Student: A tyrosine in a loop of the target lies against several side chains of this nanobody's CDR3. The target is a copper amine oxidase-like N-terminal domain-containing protein from Aquificales.

Target sequence: MPIKEFGKILNWKLLLLSLFSATALQFYVAVKQKVPFQIEVPIEGIPKGYTVFPEKAIIFGKLSEKLYRQEVLNCFKATVKWEKGKRYLHVEVKVSIPSPFVEIEGVHPQAVQVRPTPF

Starting nanobody: DVQLVESGGGLVQPGGSLRLSCAASGDTSGINRMGWYRQAPGKQRELVATITSGGSTNYADSVKGRFTISRDNAKNTVYLQMNSLRPEDTAVYYCNARVTLYGSLYLLYWGQGTLVTVSS

Backbone model:
């Protein structure tokens, strides 16, 4: 193998290694750089004829700076599993963001009071 | 990003007064609420007072009537006037800012804290 051809192979391997290293660093930074966040969402899973108090929940945790986009609003949901006859239902959080990019710390309130809709 | 710098902490006798300041800098246009939290040794951080961009205030029950939160919008600064101080008010006081990012999505920023010690 000519020396020039070996140097071209080595330069190509160094370029691939450099690209891989830059991509790995960008991923590491995205996972490590999170900021505390809160998002207020309506509570879902309530049949007609009923409301809950409160009607909204606050989901809180830490969120990657790479995800500061409007589409992220749709990635958070607060739901209840409807149970007939119960006065209080637990609030469940559903997140469609991969776990390295978001850390969910909790929801407030953790439970809501079921009320019949007036009129 | 928002940077918060607290000042005004110190040592004071019971019944005394202190005024804390928190200056916000950086991208402050989205701040919709600022406030004060405190953390005593061995305890969890607790809310003390908040003020919204519209001027609405909220206080913890333990400080109502003694503490007053106020805001200078021109300086992006909030103040906590603390009167009739008690030994149980001893804590590190943290400034907090809530920034609206999109709709109901908020980012939270914290200062480094200022120590308030109330003792004879």
């Amino acid at each position: 193998m000519p020396i020039k051809e070996f140097g071209k192979i080595l330069n190509w391997k160094l370029l691939l290694l450099s690209l891989f290293s830059a991509t790995a660093l960008q991923f590491y930074v995205a996972v490590k750089q999170k900021v505390p966040f809160q998002i207020e969402v309506p509570i879902e899973g309530i049949p007609k004829g009923y409301t809950v108090f409160p009607e909204k929940a606050i989901i809180f945790g830490k969120l990657s700076e790479k995800l500061y986009r409007q589409e992220v609003l749709n990635c958070f949901k607060a739901t209840v599993k409807w149970e007939k006859g119960k006065r209080y239902l637990h609030v469940e959080v559903k997140v469609s963001i991969p776990s390295p990019f978001v850390e969910i710390e909790g929801v407030h309130p953790q439970a809501v009071q079921v009320r019949p809709t007036p009129f | 990003d928002v940077q918060l710098v607290e000042s005004g902490g110190g040592l004071v006798q019971p019944g005394g007064s202190l005024r804390l300041s928190c200056a916000a800098s950086g991208d402050t246009s989205g701040i919709n609420r600022m406030g004060w939290y405190r953390q005593a040794p061995g305890k969890q951080r607790e809310l003390v007072a908040t003020i919204t961009s519209g001027g609405s205030t909220n206080y913890a029950d333990s400080v109502k009537g003694r503490f007053t939160i106020s805001r200078d919008n021109a300086k992006n600064t909030v103040y906590l006037q603390m009167n009739s101080l008690r030994p149980e008010d001893t804590a590190v006081y943290y400034c907090n800012a809530r920034v609206t990012l999109y709709g109901s999505l908020y980012l939270l920023y914290w200062g480094q804290g200022t120590l308030v010690t109330v003792s004879s």

How do they meet?

Tutor: The structures and outcomes here are all computed predictions, not measurements. Numbering runs sequentially along each chain, without an antibody scheme, and that tyrosine is the target's Tyr68. The binder's CDR3 lies alongside a target strand, forming backbone hydrogen bonds with its Pro36, Gln38 and Glu40, and also reaches the target's helical Gln70 and Leu73. Each variant is made from, and compared with, the working design, meaning the best so far.

Student: The binder's Leu105 rests against the target's Phe37, Ile39 and Leu63. How would you characterise the effect of Leu105→Phe?

Tutor: Very unfavourable: predicted binding suffers greatly. No reliable bound arrangement emerges. This hydrophobic patch may lack room for a rigid aromatic ring.

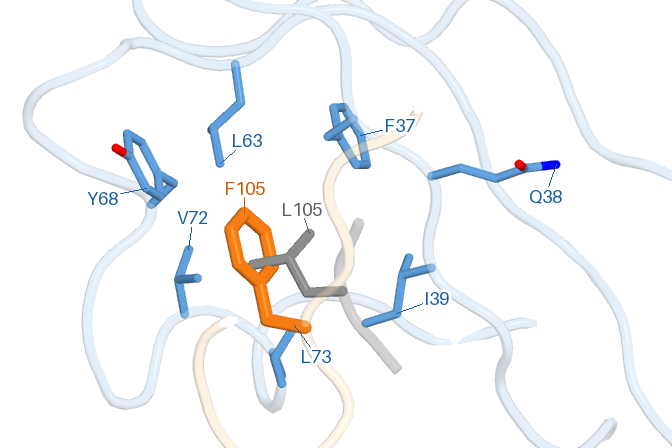
Leu105→Phe, with the old side chain gray, the new one orange, and target residues including Phe37, Ile39 and Leu63 blue. These views use one predicted model apiece and draw its polar contacts as dashes; the text follows the consensus of the predictions, so the two can differ.

Student: The binder's Leu101 touches the target's Tyr68. Is binding gained or reduced with Leu101→Arg?

Tutor: Reduced, in the prediction. Arginine finds no lasting contact, and the binder's Ser104 loses its hydrogen bonds and packing with the target's Glu40. Leucine's nonpolar contact may help position the rest of CDR3.

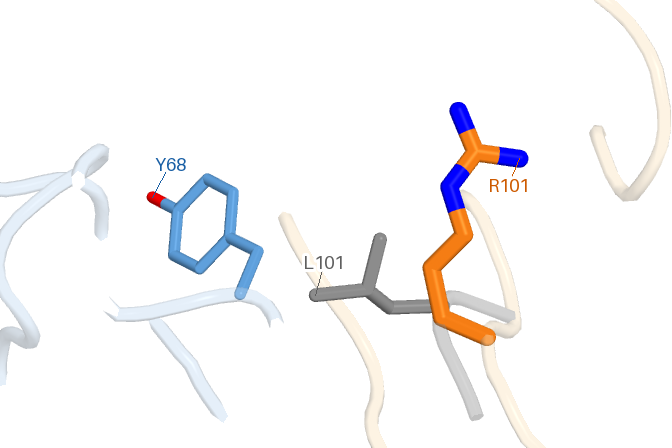
Leu101→Arg beside the target's Tyr68.

Student: The binder's Leu108 bonds backbone to backbone with the target's Pro36 and touches both it and Gln38. Might Leu108→Ile make a weaker binder?

Tutor: Not weaker, just about equivalent as modelled, so leucine stays. Isoleucine keeps those contacts and adds the target's Phe37. A similar aliphatic side chain apparently does the same job.

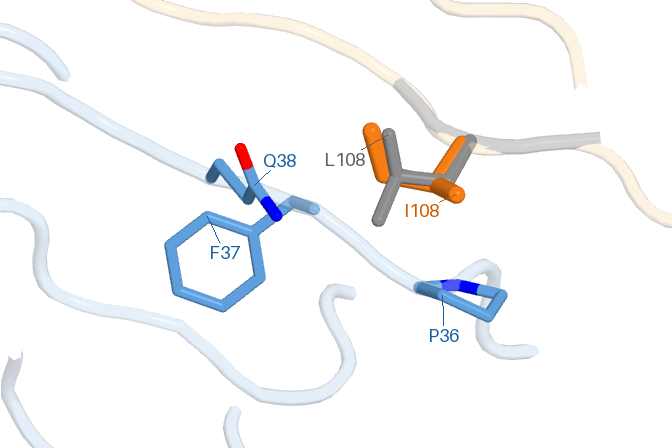
Leu108→Ile with the target's Pro36, Phe37 and Gln38.

Student: The binder's Leu107 sits against the target's Val35 and Tyr68. Is Leu107→Met neutral for binding?

Tutor: No, it is predicted to be highly detrimental. The binder cannot be placed with confidence. Methionine is also hydrophobic, so leucine's shorter, branched shape probably matters.

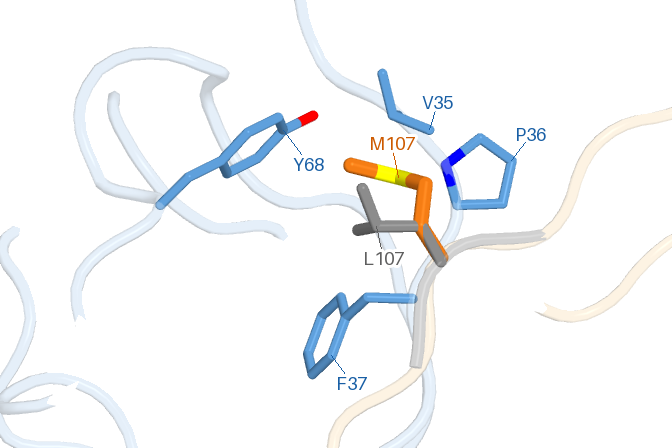
Leu107→Met laid onto the working design's pose, near the target's Val35 and Tyr68.

Student: The binder's Tyr106 leans on the target's Gln38, and their backbones share a hydrogen bond. True or false: Tyr106→Asn weakens binding.

Tutor: True, expected binding becomes far weaker. No convincing complex forms. Asparagine could offer the same backbone bond, which suggests that the large side chain contributes too.

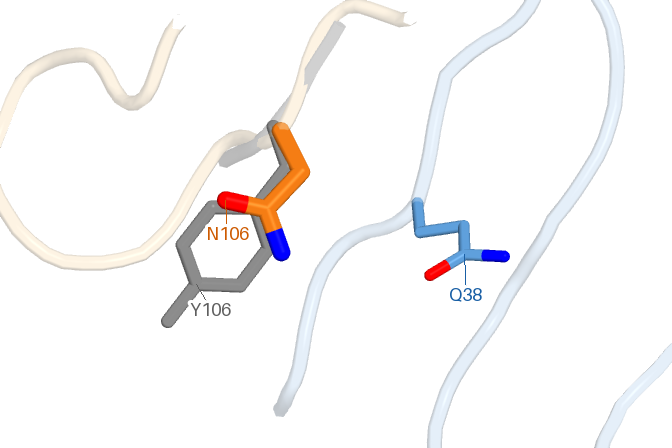
Tyr106→Asn beside the target's Gln38.

Student: What is the effect of Leu101→Tyr, replacing the leucine that meets the target's Tyr68?

Tutor: Strongly unfavourable: modelled binding suffers badly. The binder's placement becomes uncertain. Aromatic rings can stack, but this spot may accommodate only something more compact.

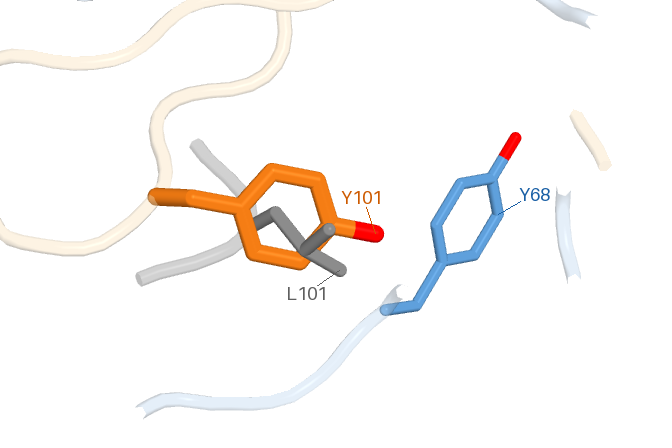
Leu101→Tyr overlaid on the working design's pose, with the target's Tyr68.

Student: Is binding gained or reduced with Tyr106→Trp, where tyrosine has packing and a backbone bond with the target's Gln38?

Tutor: Gained, by prediction, and Trp106 enters the working design. The backbone bond persists, while the packing on Gln38 drops out, so the contacts don't explain the gain. The larger ring might help CDR3 hold its shape.

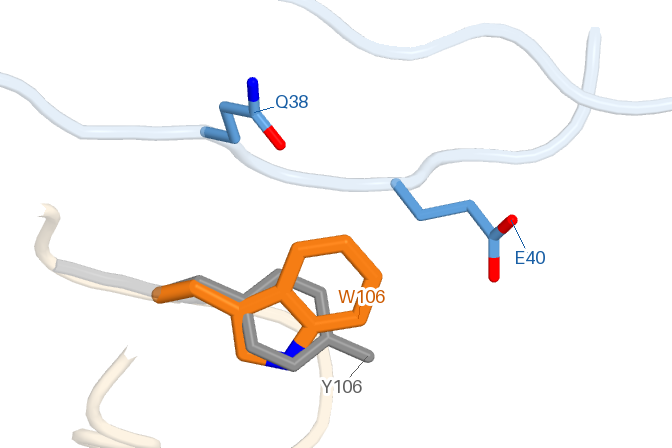
Tyr106→Trp with the target's Gln38 and Glu40.

Student: The binder's Ser104 touches the target's Glu40 and bonds to that residue's backbone through both its own backbone and its hydroxyl. Would Ser104→Asn make a weaker binder?

Tutor: Not weaker; it is predicted to be stronger, in fact. The working design now carries Asn104 and Trp106. Asparagine keeps the backbone pairing and packing but loses the side-chain bond, while the binder's Trp106 gains contact with Glu40. A small, neutral polar residue may let this stretch settle better against the strand.

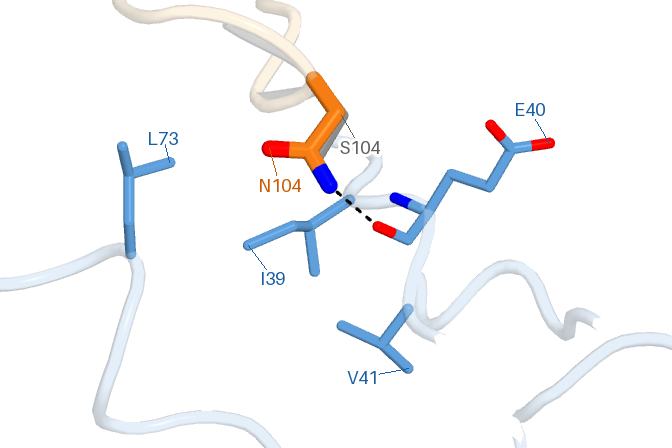
Ser104→Asn among the target's Ile39, Glu40, Val41 and Leu73.

Student: The binder's Leu108 still pairs with the backbone of the target's Pro36 and contacts Pro36 and Gln38. Is Leu108→Pro a neutral substitution?

Tutor: No, it is severely detrimental to computed binding. Proline touches the target's Pro36 and Phe37, but the backbone bond disappears, probably because proline has no amide hydrogen to donate. The binder's Leu107 and Tyr109 leave the target's Val35, and its Tyr102 loses a hydrogen bond to Tyr68. A new contact between Trp106 and the target's Ile58 does not compensate.

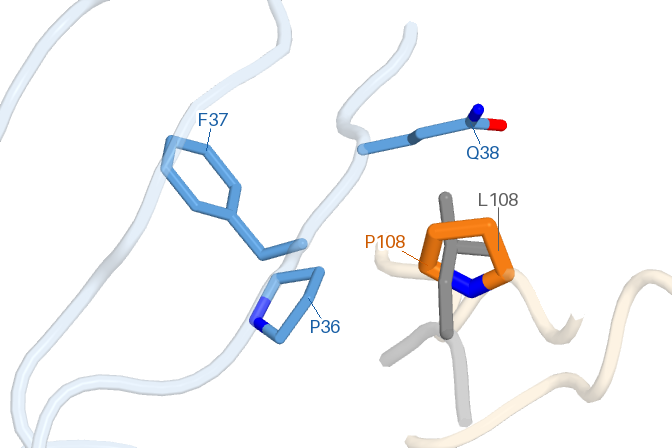
Leu108→Pro with the target's Pro36, Phe37 and Gln38.

Student: The binder's Asn104 lies against the target's Glu40, with their backbones bonded. True or false: Asn104→Asp weakens binding.

Tutor: True, it is predicted to weaken. Both contacts survive, but aspartate puts a negative charge close to the negative Glu40. Since the shape hardly changes, repulsion is the likely cause.

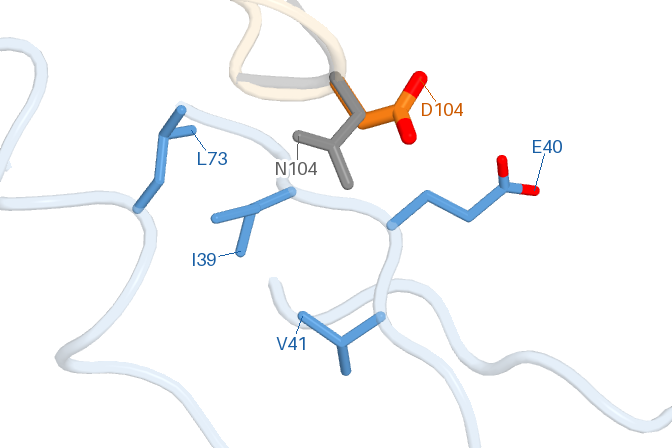
Asn104→Asp near the target's Ile39, Glu40 and Val41.

Student: With Asn104 and Trp106 in the binder, how would you characterise Leu101→Arg, at the contact with the target's Tyr68?

Tutor: Very unfavourable: predicted binding falls steeply. This time there is no dependable pose. A long, charged side chain seems a poor replacement for leucine in either background.

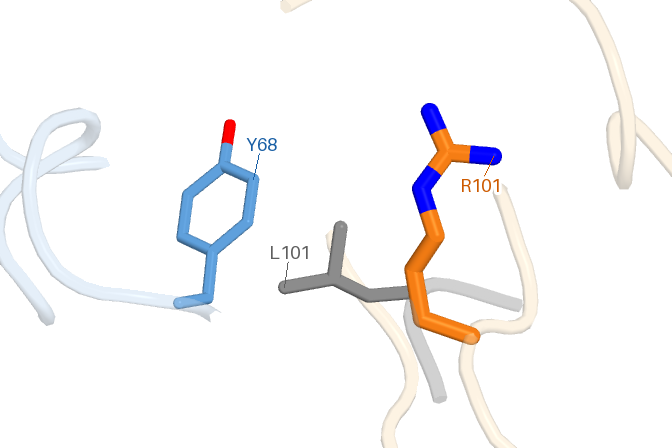
Leu101→Arg next to the target's Tyr68.

Student: The binder's Tyr102 hydrogen-bonds to the backbone of the target's Tyr68 and lies across Tyr68, Arg69, Gln70 and Leu73. Is binding gained or reduced with Tyr102→Val?

Tutor: Greatly reduced, as modelled. Valine still touches Tyr68, Gln70 and Leu73, but loses Arg69 and the hydrogen bond. The binder's Leu105 also loses a contact it has by now with the target's Leu73, and Leu107 parts from Tyr68. Tyrosine's reach and hydroxyl probably anchor the neighbouring residues too.

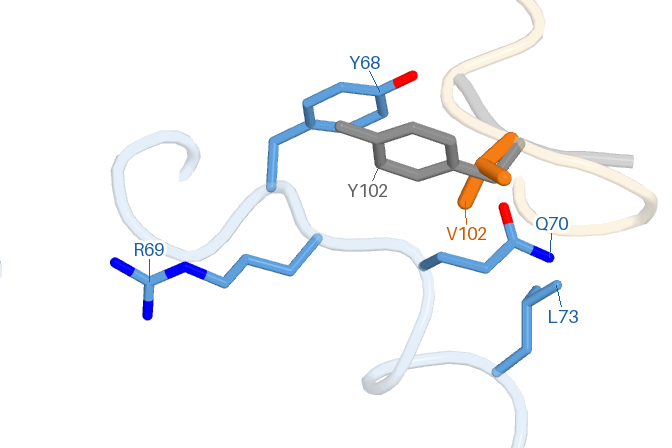
Tyr102→Val with the target's Tyr68, Arg69, Gln70 and Leu73.

Student: I wonder whether Tyr102→Arg, replacing that same ring against the target's loop and helix, makes a weaker binder.

Tutor: Yes, a far weaker one in the prediction. No trustworthy complex appears. Arginine has length and hydrogen-bond donors, but these apparently cannot replace a neutral ring tipped with a hydroxyl.

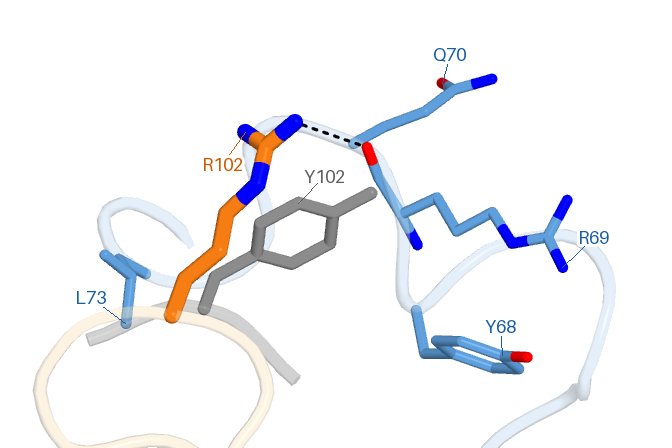
Tyr102→Arg among the target's Tyr68, Arg69, Gln70 and Leu73.

Student: Is Asn104→Leu neutral, given asparagine's packing and backbone bond with the target's Glu40?

Tutor: No, it is very detrimental to expected binding. The bound arrangement is left unresolved. Leucine may be too bulky or too nonpolar for a place that accepts serine and asparagine.

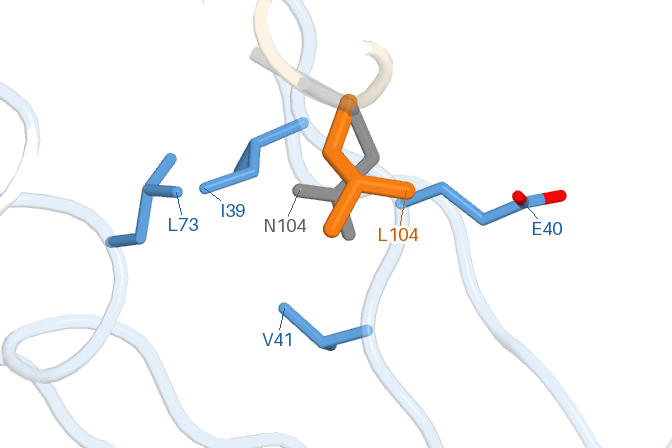
Asn104→Leu near the target's Ile39, Glu40, Val41 and Leu73.

Student: The binder's Leu105 now nestles among the target's Phe37, Ile39, Leu63 and Leu73. True or false: Leu105→Val weakens binding.

Tutor: True, computed binding is much weaker. The binder has no well-defined placement. Valine may fall short where phenylalanine crowds, suggesting a close fit around leucine.

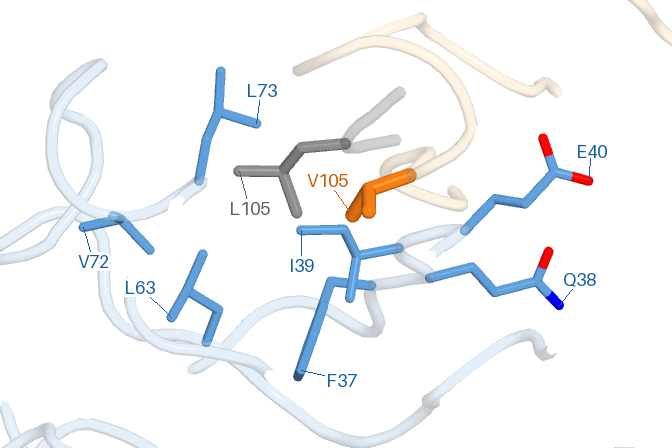
Leu105→Val laid onto the working design's pose, with the target's Phe37, Ile39, Leu63 and Leu73.

Student: The binder's Trp106 now touches the target's Gln38 and Glu40 and keeps its backbone bond to Gln38. What effect does Trp106→Phe have?

Tutor: A very unfavourable one: predicted binding suffers heavily. Only the backbone bond remains at this position, and the binder's framework Asp1 comes near the target's like-charged Glu65. The smaller ring probably cannot span Gln38 and Glu40, and it lacks the polar group that tryptophan and tyrosine each carry.

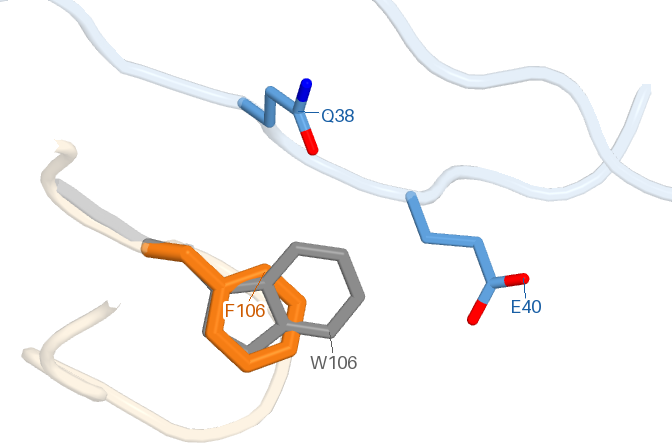
Trp106→Phe beside the target's Gln38 and Glu40.

Student: Is binding gained or reduced with Leu108→His, where leucine meets the target's Pro36 and Gln38?

Tutor: Sharply reduced, according to the prediction. Histidine keeps the backbone bond and the contact with Gln38, and even adds a hydrogen bond to Gln38, but no longer packs against Pro36. Nonpolar contact with that proline seems worth more than the new bond.

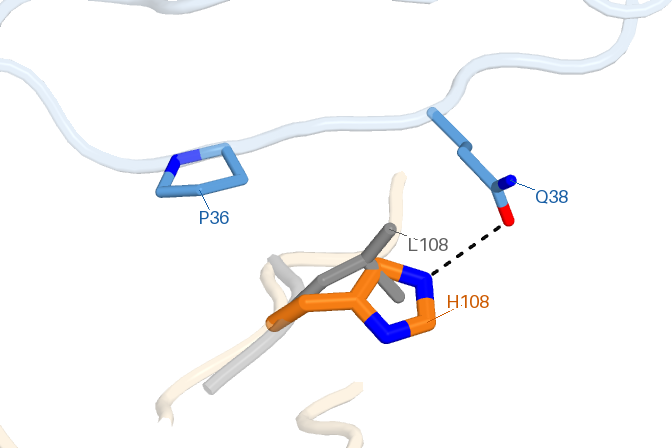
Leu108→His with the target's Pro36 and Gln38.

Student: Could you tell me whether Trp106→Leu, replacing the ring over the target's Gln38 and Glu40, makes a weaker binder?

Tutor: Yes, it is expected to be much weaker. No credible pose results. Hydrophobicity alone appears insufficient here without a broad ring.

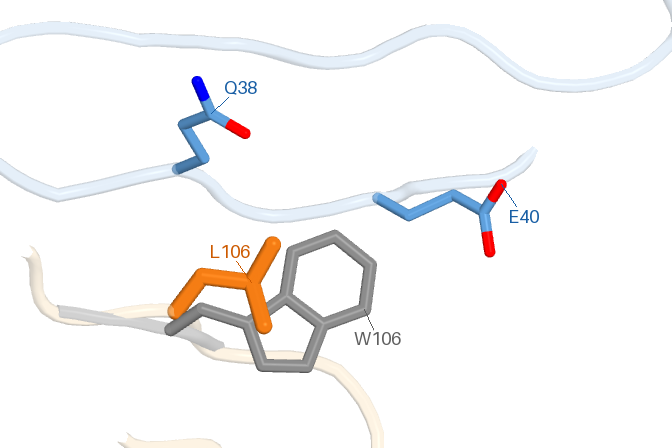
Trp106→Leu near the target's Gln38 and Glu40.

Student: Is Tyr102→Asp neutral, where tyrosine bonds to the target's Tyr68 backbone and reaches Arg69, Gln70 and Leu73?

Tutor: No, it is deeply detrimental to modelled binding. The complex is too uncertain to read contacts from. Aspartate has no ring and normally cannot donate a side-chain hydrogen bond, so it probably fills neither of tyrosine's roles.

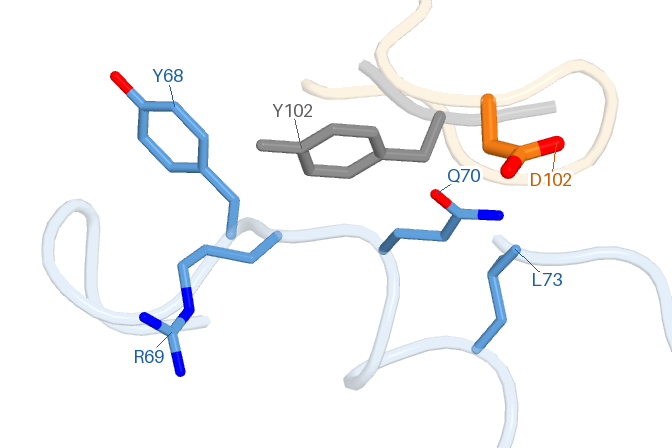
Tyr102→Asp with the target's Tyr68, Arg69, Gln70 and Leu73.

Student: Which design comes out best overall?

Tutor: The one carrying Ser104→Asn/Tyr106→Trp. Its predicted binding is far better than the starting nanobody's, though confidence in its interface is only moderate.

Its sequence: DVQLVESGGGLVQPGGSLRLSCAASGDTSGINRMGWYRQAPGKQRELVATITSGGSTNYADSVKGRFTISRDNAKNTVYLQMNSLRPEDTAVYYCNARVTLYGNLWLLYWGQGTLVTVSS

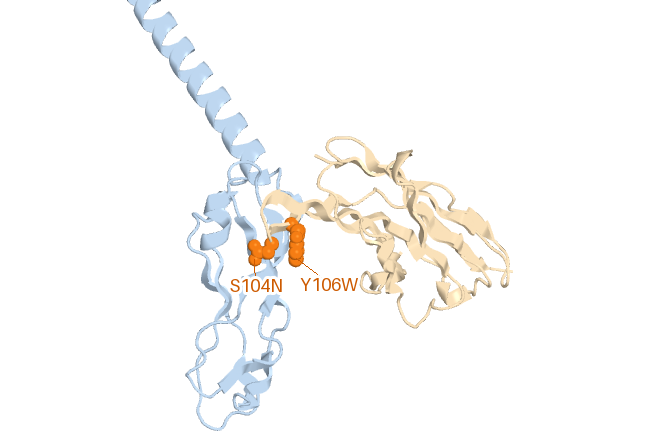
The whole final complex, with the target pale blue, the binder pale orange and the side chains from Ser104→Asn/Tyr106→Trp as orange spheres.

Student: What does this target want from a binder?

Tutor: The predictions favour a CDR3 that pairs with the target's strand, through backbone bonds from binder positions 104, 106 and 108 to Glu40, Gln38 and Pro36 respectively. Position 104 does best small, polar and uncharged, with asparagine ahead of serine. Position 106 prefers tryptophan's broad ring, and 108 takes an aliphatic leucine or isoleucine.

They also favour keeping the binder's Leu105 in the hydrophobic patch, Leu101 and Leu107 against the target's Tyr68, and Tyr102 bonded to that residue's backbone. The binder's Tyr109 touches the target's Val35, but its preferences are untested.

The substitutions to avoid, on these predictions, are negative charge or leucine at 104, smaller side chains at 106, proline or histidine at 108, and loss of tyrosine at 102. Every replacement tried for the leucines at 101, 105 and 107 fares worse, even the hydrophobic ones, so this surface appears to select for shape as well as nonpolar character.